# Side-chain swaps in an antibody against a Sphingobium hemerythrin domain-containing protein

The target, a hemerythrin domain-containing protein from Sphingobium: MDIDELRRQHADVIAIAEQLAEAVADDTQPRSVSALRWRLARLLLAHLAIEDDHFYPAMLARGNAAARATASRFQSEMGTLSAAFTRYMAAWTDPEIAAQWPRFCVETRAILAALGRRVEQENVLLYPLAPPDWHRRSRVLPSRTSA

The starting Fv, numbered sequentially along each chain: VH: DVQLQESGPSLVKPSQTLSLTCSVTGDSIISDYWSWIRKFPGNRLEYMGYVGYDGGTNYNPSLKSRISITRDTSKNQYYLDLNSVTTEDTATYYCANGNFEYWGQGTLVTVSA VL: DIVLTQSPATLSVTPGNSVSLSCRASQSVELDLHWYQQKSHESPRLLIKYASRRESGIPSRFRGRGRGTRFRLSINSVETEDFGMYFCQQDMSEPKTFGGGTKLEIK

A model of the two together, with the target as the first chain:
Amino acid sequence: MDIDELRRQHADVIAIAEQLAEAVADDTQPRSVSALRWRLARLLLAHLAIEDDHFYPAMLARGNAAARATASRFQSEMGTLSAAFTRYMAAWTDPEIAAQWPRFCVETRAILAALGRRVEQENVLLYPLAPPDWHRRSRVLPSRTSA
Amino acid sequence: DVQLQESGPSLVKPSQTLSLTCSVTGDSIISDYWSWIRKFPGNRLEYMGYVGYDGGTNYNPSLKSRISITRDTSKNQYYLDLNSVTTEDTATYYCANGNFEYWGQGTLVTVSA
Amino acid sequence: DIVLTQSPATLSVTPGNSVSLSCRASQSVELDLHWYQQKSHESPRLLIKYASRRESGIPSRFRGRGRGTRFRLSINSVETEDFGMYFCQQDMSEPKTFGGGTKLEIK
């Protein structure tokens, strides 16, 4: 497993999610979002598949007690985010978006918040617990650079 | 803005089922997991459980035989049922999202004969 | 269950002074420790997540520190709006648990 690559994937997904969040910030001003939504879907679902199919099982099999406990909890709480995002994409076709822009904005902001929470919890709580040889560089000492 | 509001009876008799509703506005309940927490007299907080993205549940083992958390996505509501209550279940009940970022205002439920 | 022990139970302070609240876990929770404020007649309010990350809108006078089993919440230059209850909460192990609270009150 390559934790630095997983972190890079998070950064890529968040960058697109931020663009989509900006596009839906104004419930009164419809914008074209199809390209952003397709880019997000491709990157996010591929990332979640890597995590759900490979990273989480590897953490459960080879992590220490804290890593296994955290991975197990995240799986229970957030393991179905991929399915939730897929349902969100299927429910919001281009005709539905055009017909109900304000409702689309509310639901889009909600699913992006759920994505942001998963990314943040993984970056802060789970990825640091991964076996040392899954990190390509020396760990940064958290207390030296934290605010 | 996301808002949560608890509703239900303020008085329940021992041995009955306590049933509460959480109404969520400003968010869709399908996009998060949703929790119940209670605060006893004396300021002790207890996590009760959640209902998740797919309707699956996770309960505090101390309540597992008595608790049920369900949802209705068409009404954007989720529910608490607590069976066989005693006076020790007297508490303020809160609904909250899964990471406890948003809380309802709380509703006091008294269990008394 | 992971027991979170908060101390002191009550902390009396004159506004303008600084305080530090303690939360101790019965076993390691790594960084999975969060702080809440609850004022009279209000819901709990998330202040600090992951031991040290302030939520949006929380004043910089609130600071969290710790990892593992020992955590502190500091409030620099306490303001009158800061009085109320403070709770720590862990997510490391099910069931999620809260500390018994620290009451911050005017001296």

All structures and effects here come from computer prediction, and none has been confirmed by experiment.

## Step 1: VH Y53→F + VL Y50→R

This pair was predicted to bind far more weakly, and the model could not place it reliably. VL Y50, in CDR-L2, had hydrogen-bonded to the target's E120 and rested against Q121, V124 and L125. Arginine could complement E120 but probably covers that partly greasy patch poorly. VH Y53, in CDR-H2, had only grazed the target.

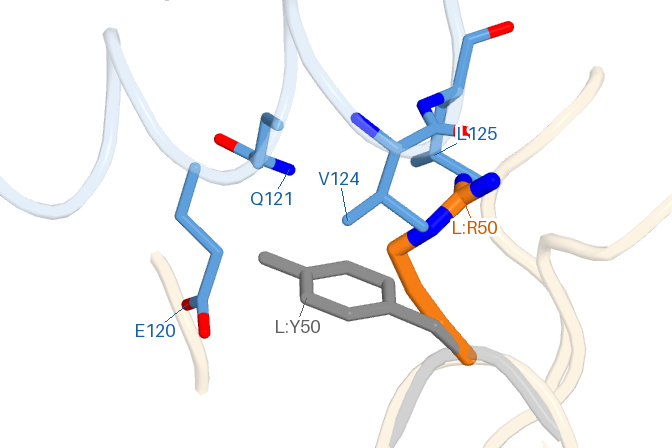
VL Y50→R overlaid on the earlier pose near E120, Q121, V124 and L125, with old side chain gray, new one orange and target residues blue. Throughout, dashed lines are the polar contacts of just the one model drawn; the description keeps to bonds found in a majority of the models.

## Step 2: VH Y33→F + VH Y50→G

The modelled interaction got much weaker, leaving no dependable pose. VH Y33 in CDR-H1 had hydrogen-bonded to target E77, while VH Y50 in CDR-H2 bonded to S76 and leaned on E77. Neither replacement has a hydroxyl, and glycine also gives up the ring.

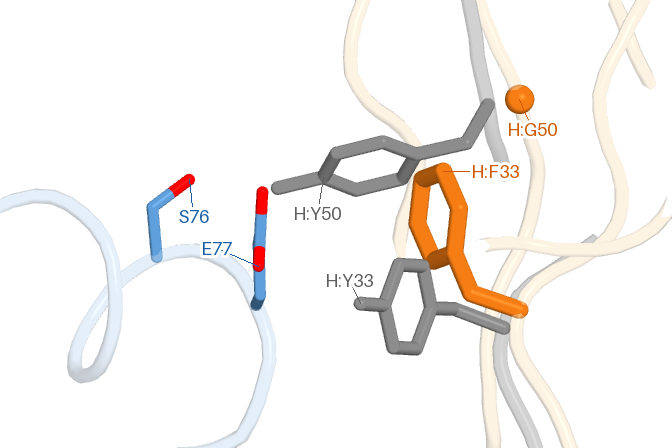
VH Y33→F + VH Y50→G beside target S76 and E77.

## Step 3: VH S31→P + VH Y53→V + VL K49→R

By the model, this variant was far less likely to bind, and its placement was uncertain. VH S31 in CDR-H1 had touched target A110 and I111, and framework residue VL K49 had formed a salt bridge with E120. Arginine keeps that charge, so a proline-constrained loop or the lost VH Y53 ring may have mattered more.

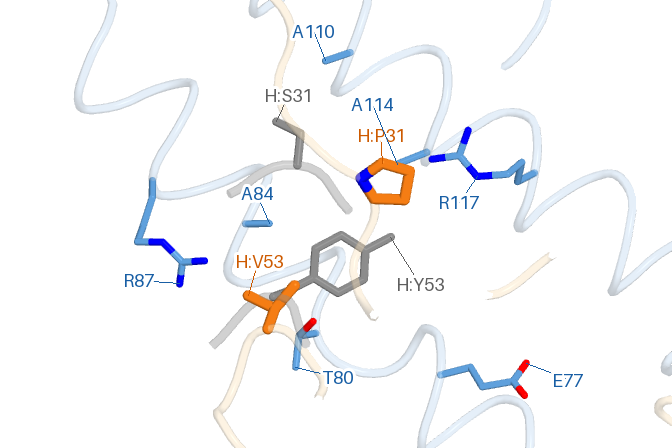
VH Y53→V + VH S31→P with target E77, T80, A84, R87, A110, A114 and R117.

## Step 4: VH N58→K

The swap was predicted to be beneficial and entered the template, the design on which further swaps were made. This CDR-H2 position only brushed target S76 before and after, so the contacts do not explain the gain.

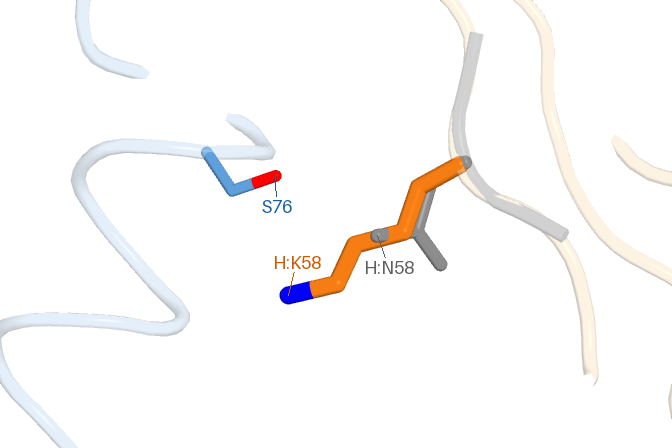
VH N58→K next to target S76.

## Step 5: VH S31→M + VH Y33→H + VL S93→Q

The modelled interaction got stronger, and all three swaps were kept. VH M31 extended serine's contact with target A110 and I111 to A84 and A114, a nonpolar patch suited to methionine, and its backbone hydrogen-bonded to R117. VH H33 stayed against E77, bonding to its backbone. VL position 93, in CDR-L3, made no lasting contact either way. Elsewhere, VH I30 settled against E107 and VH Y50 lost its bonds to S76.

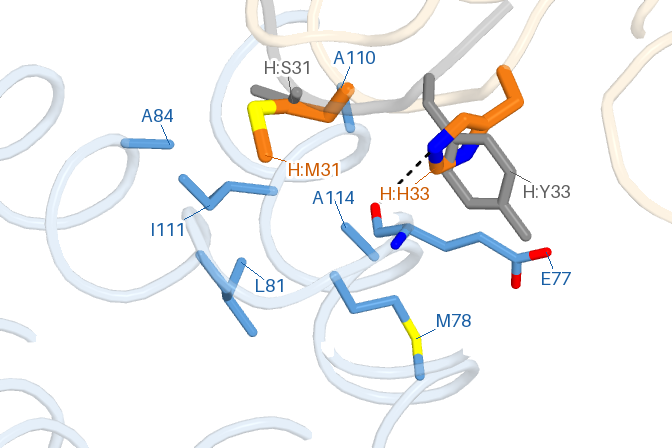
VH S31→M + VH Y33→H among target E77, M78, L81, A84, A110, I111 and A114.

## Step 6: VH H33→E + VL D91→G

Predicted binding weakened. VH E33 lost histidine's hold on target E77, plausibly because the two acids repel. In CDR-L3, VL G91 lost the backbone hydrogen bond to R73, and the bond between VL Y50 and E120 also disappeared.

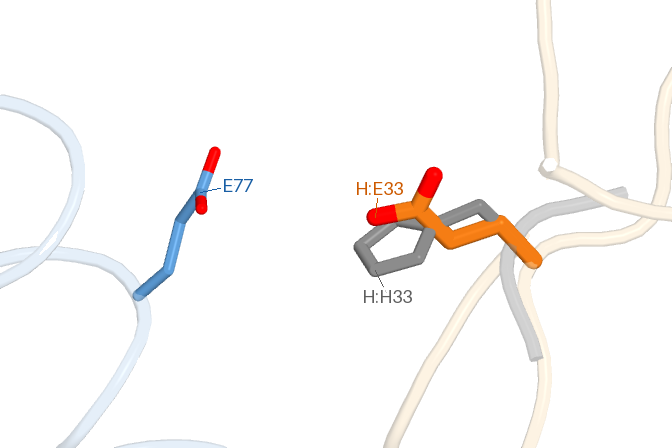
VH H33→E near target E77.

## Step 7: VL D32→I + VL K49→V + VL R53→K

The model rated these swaps strongly deleterious. VL D32 in CDR-L1 had formed a salt bridge with target R73, while VL K49 and CDR-L2's R53 paired with E120. Those bridges vanished and the antibody shifted: VL I32 lay against A69, T70 and R73, VL K53 moved to V124 and L125, and VL V49 had no stable partner. The new packing apparently could not replace the charge pairs.

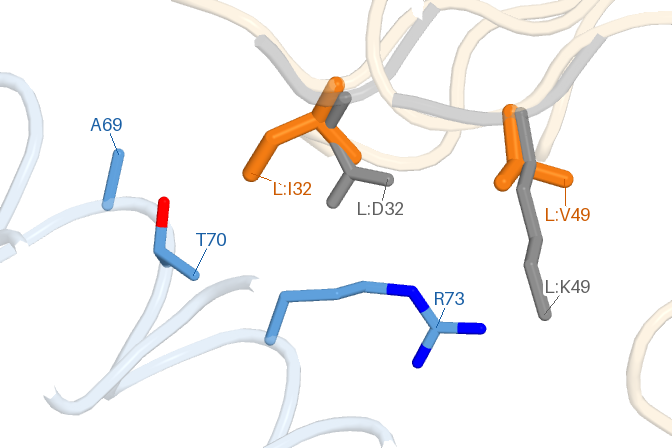
VL D32→I + VL K49→V with target A69, T70 and R73, the old binder overlaid on the new pose.

## Step 8: VH S28→I + VL M92→I

This variant was predicted to bind more weakly. VH position 28, in CDR-H1, still only skimmed target V106 and A110. In CDR-L3, VL I92 kept methionine's contact with A66 but lost the backbone bond to R73, perhaps because a branched side chain sits differently. Gains elsewhere, including a salt bridge from VH D27 to R109, did not compensate.

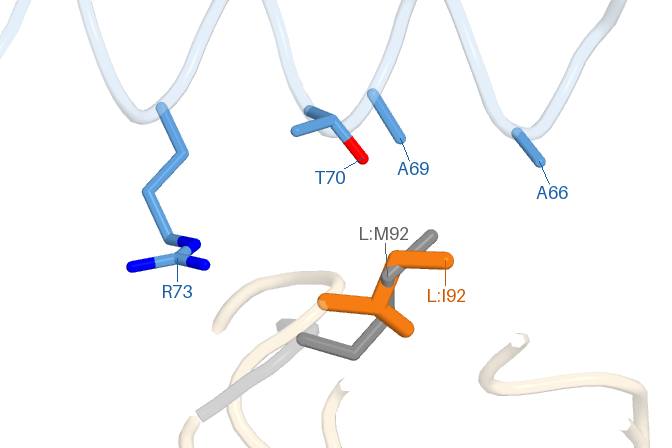
VL M92→I beside target A66, A69, T70 and R73.

## Step 9: VH Y53→F + VL L31→I + VL K96→Q

Binding became much less likely by the model, which found no convincing arrangement. In the template, VH Y53 lay on target L81 and A84, while VL L31 in CDR-L1 hardly reached V124 and L125. Glutamine cannot supply the salt bridge that CDR-L3's K96 made with E77, though the lost tyrosine hydroxyl may also have counted.

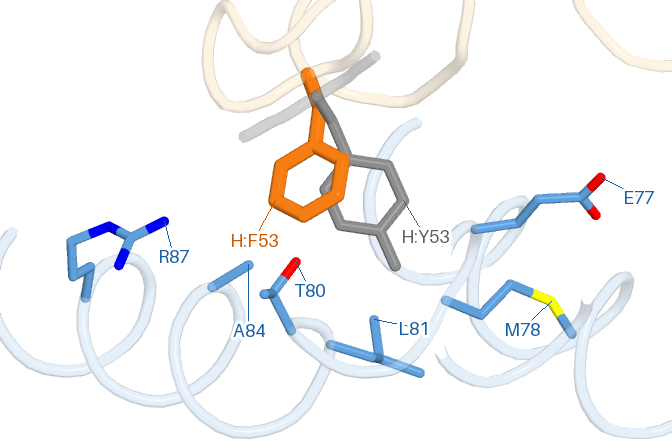
VH Y53→F overlaid on the earlier pose, with target E77, M78, T80, L81, A84 and R87.

## Step 10: VH D32→Y + VH N99→H

The pair was predicted to be highly deleterious, and no trustworthy pose emerged. VH D32 in CDR-H1 had formed a salt bridge with target R117, which VH N99 in CDR-H3 only grazed. Tyrosine removes the matching charge and adds bulk, a likely source of the loss.

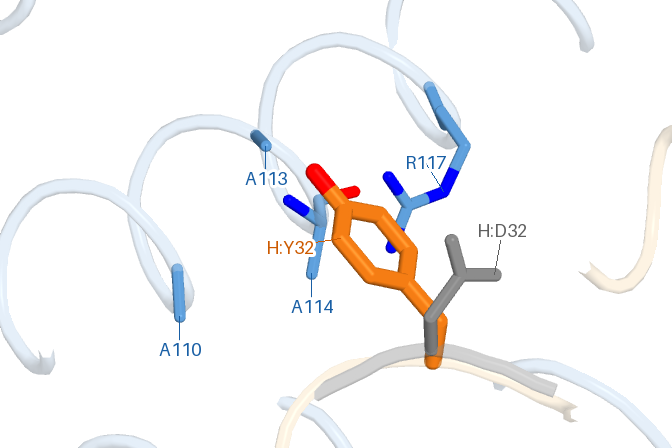
VH D32→Y overlaid on the earlier pose, with target A110, A113, A114 and R117.

## Step 11: VL Y50→N

This lone swap weakened the modelled interaction. Asparagine still touched target V124 and L125 but lost both the hydrogen bond and the packing with E120, despite a new salt bridge elsewhere between VL D91 and R73. Tyrosine seems to have the reach to serve the acid and the hydrophobic patch together.

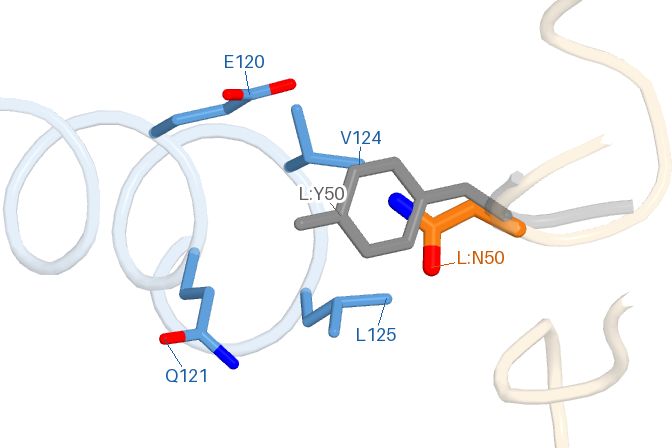
VL Y50→N facing target E120, Q121, V124 and L125.

## Step 12: VH M31→S

Restoring serine was predicted to weaken binding greatly. VH S31 kept target A110 and the backbone bond to R117 but let go of A84, I111 and A114, and VL Y50 lost its bond to E120. This isolated one swap from step 5, suggesting that methionine's nonpolar packing was a major contributor.

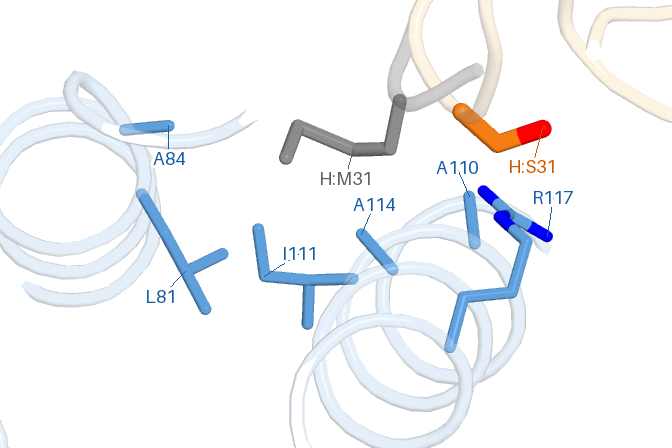
VH M31→S among target L81, A84, A110, I111, A114 and R117.

## Step 13: VH Y53→G + VL R53→N + VL K96→R

The modelled interaction weakened sharply, with no well-defined complex. Glycine removed the VH ring that covered target L81 and A84, and asparagine removed a VL charge paired with E120. VL R96 stayed positive but might meet E77 differently from lysine. Their separate effects are unknown.

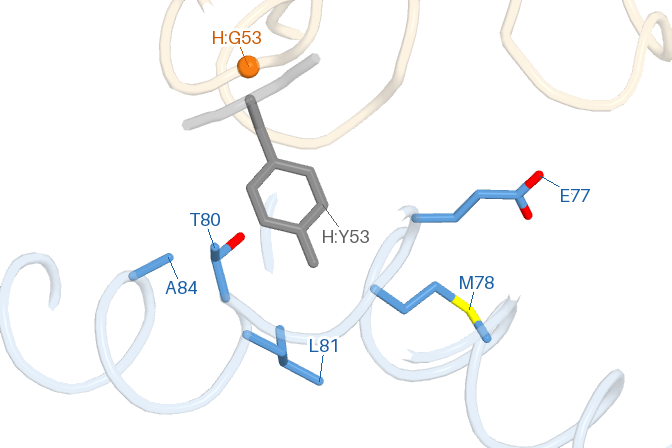
VH Y53→G with target E77, M78, T80, L81 and A84.

## Step 14: VH Y50→P + VL K49→N + VL Y50→F

Far weaker binding was predicted, and the pose was unresolved. The VL swaps removed both a charge and a hydroxyl that had engaged target E120. VH Y50 made little contact with E77 in this template, but proline could have distorted its strand.

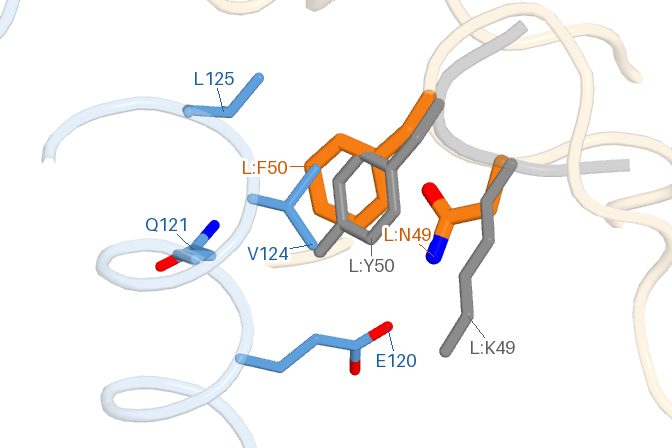
VL Y50→F + VL K49→N beside target E120, Q121, V124 and L125.

## Step 15: VH D32→Y + VH D54→N + VL Y50→T

The model judged this combination much less likely to bind and could not position it with confidence. VH again lost its charge partner for target R117, and VL T50 was probably too short to span E120, V124 and L125. VH D54 in CDR-H2 had rested on T80, and asparagine kept its size but not its charge.

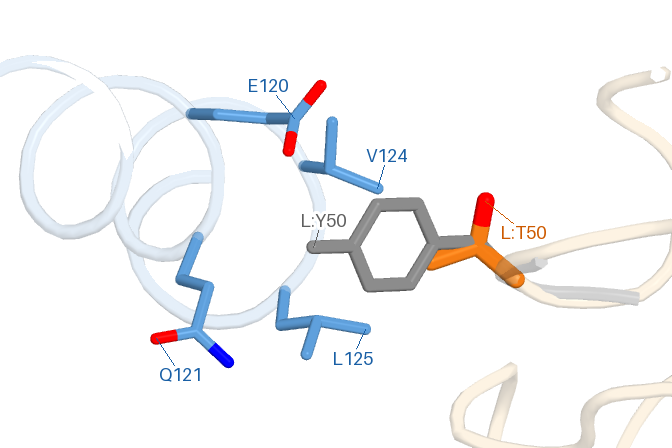
VL Y50→T overlaid on the earlier pose, with target E120, Q121, V124 and L125.

## Step 16: VH D32→E + VL K49→Q + VL Y50→E

Predicted binding fell steeply, leaving the placement in doubt. VH E32 kept a charge suited to target R117, on a longer arm. The VL swaps took a positive partner from E120 and put an acid next to it, which would be expected to repel.

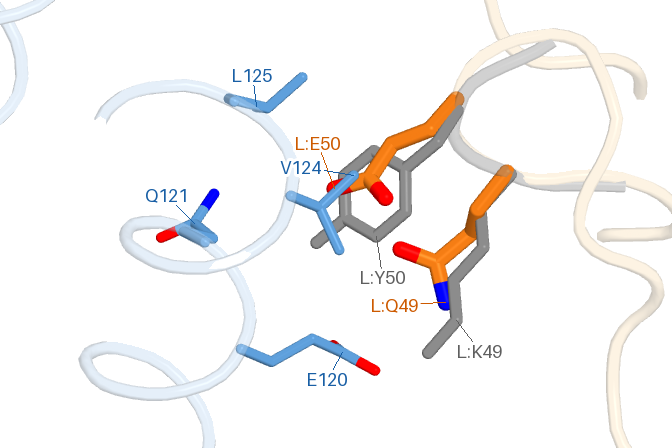
VL Y50→E + VL K49→Q overlaid on the earlier pose, with target E120, Q121, V124 and L125.

## Step 17: VL D91→G + VL E94→D

These CDR-L3 swaps were predicted to tighten binding and were kept. VL G91 retained the backbone bond to target R73, and VL D94 still sat near the like-charged E77, so the contacts offer no clear explanation. Removing one acid and shortening another may have eased repulsion. The same glycine appeared in step 6, hinting that VH H33→E caused that loss.

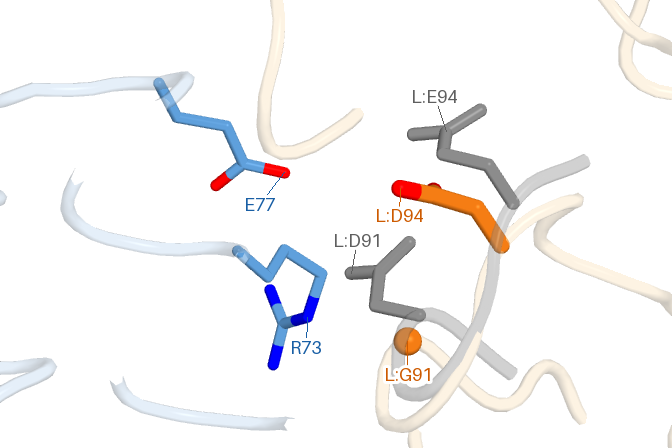
VL E94→D + VL D91→G near target R73 and E77.

## The resulting design

Step 17 gave the best design, with a confidently modelled interface and much stronger predicted binding than the start. It carried VH S31→M + Y33→H + N58→K and VL D91→G + S93→Q + E94→D. In its model, VH K58 hydrogen-bonded to target S76, VH D54 to T80, and VH Y53 to the backbone of M78 and L81.

Its sequence: VH: DVQLQESGPSLVKPSQTLSLTCSVTGDSIIMDHWSWIRKFPGNRLEYMGYVGYDGGTKYNPSLKSRISITRDTSKNQYYLDLNSVTTEDTATYYCANGNFEYWGQGTLVTVSA VL: DIVLTQSPATLSVTPGNSVSLSCRASQSVELDLHWYQQKSHESPRLLIKYASRRESGIPSRFRGRGRGTRFRLSINSVETEDFGMYFCQQGMQDPKTFGGGTKLEIK

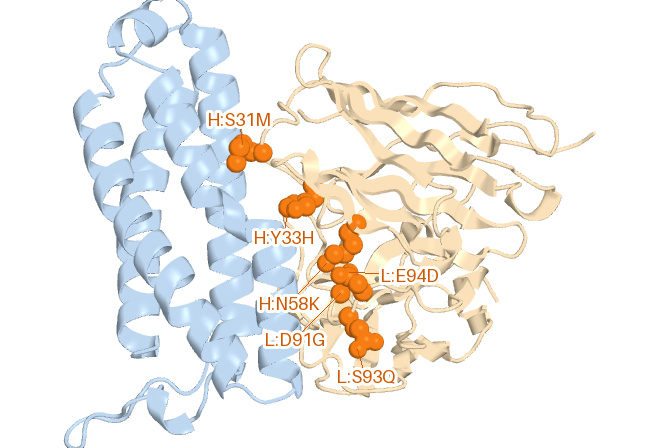
The final complex, with the target pale blue, the binder pale orange and side chains changed from the start as orange spheres.

## What this target wants

The predictions favored a long nonpolar side chain at VH 31, covering target A84, A110, I111 and A114, and a tyrosine at VL 50, spanning E120, V124 and L125. Single swaps supported both choices, as well as lysine at VH 58.

Evidence from combined swaps favored matched charges: aspartate at VH 32 for target R117 and at VL 32 for R73, and lysine at VL 49 for E120 and at VL 96 for E77. It also favored histidine at VH 33 against E77, tyrosine at VH 53 over L81 and A84, and CDR-L3 backbone bonds to R73.

The predictions argued against shrinking VH 31 or VL 50, trading salt bridges for uncharged packing, and adding acids beside target E77 or E120.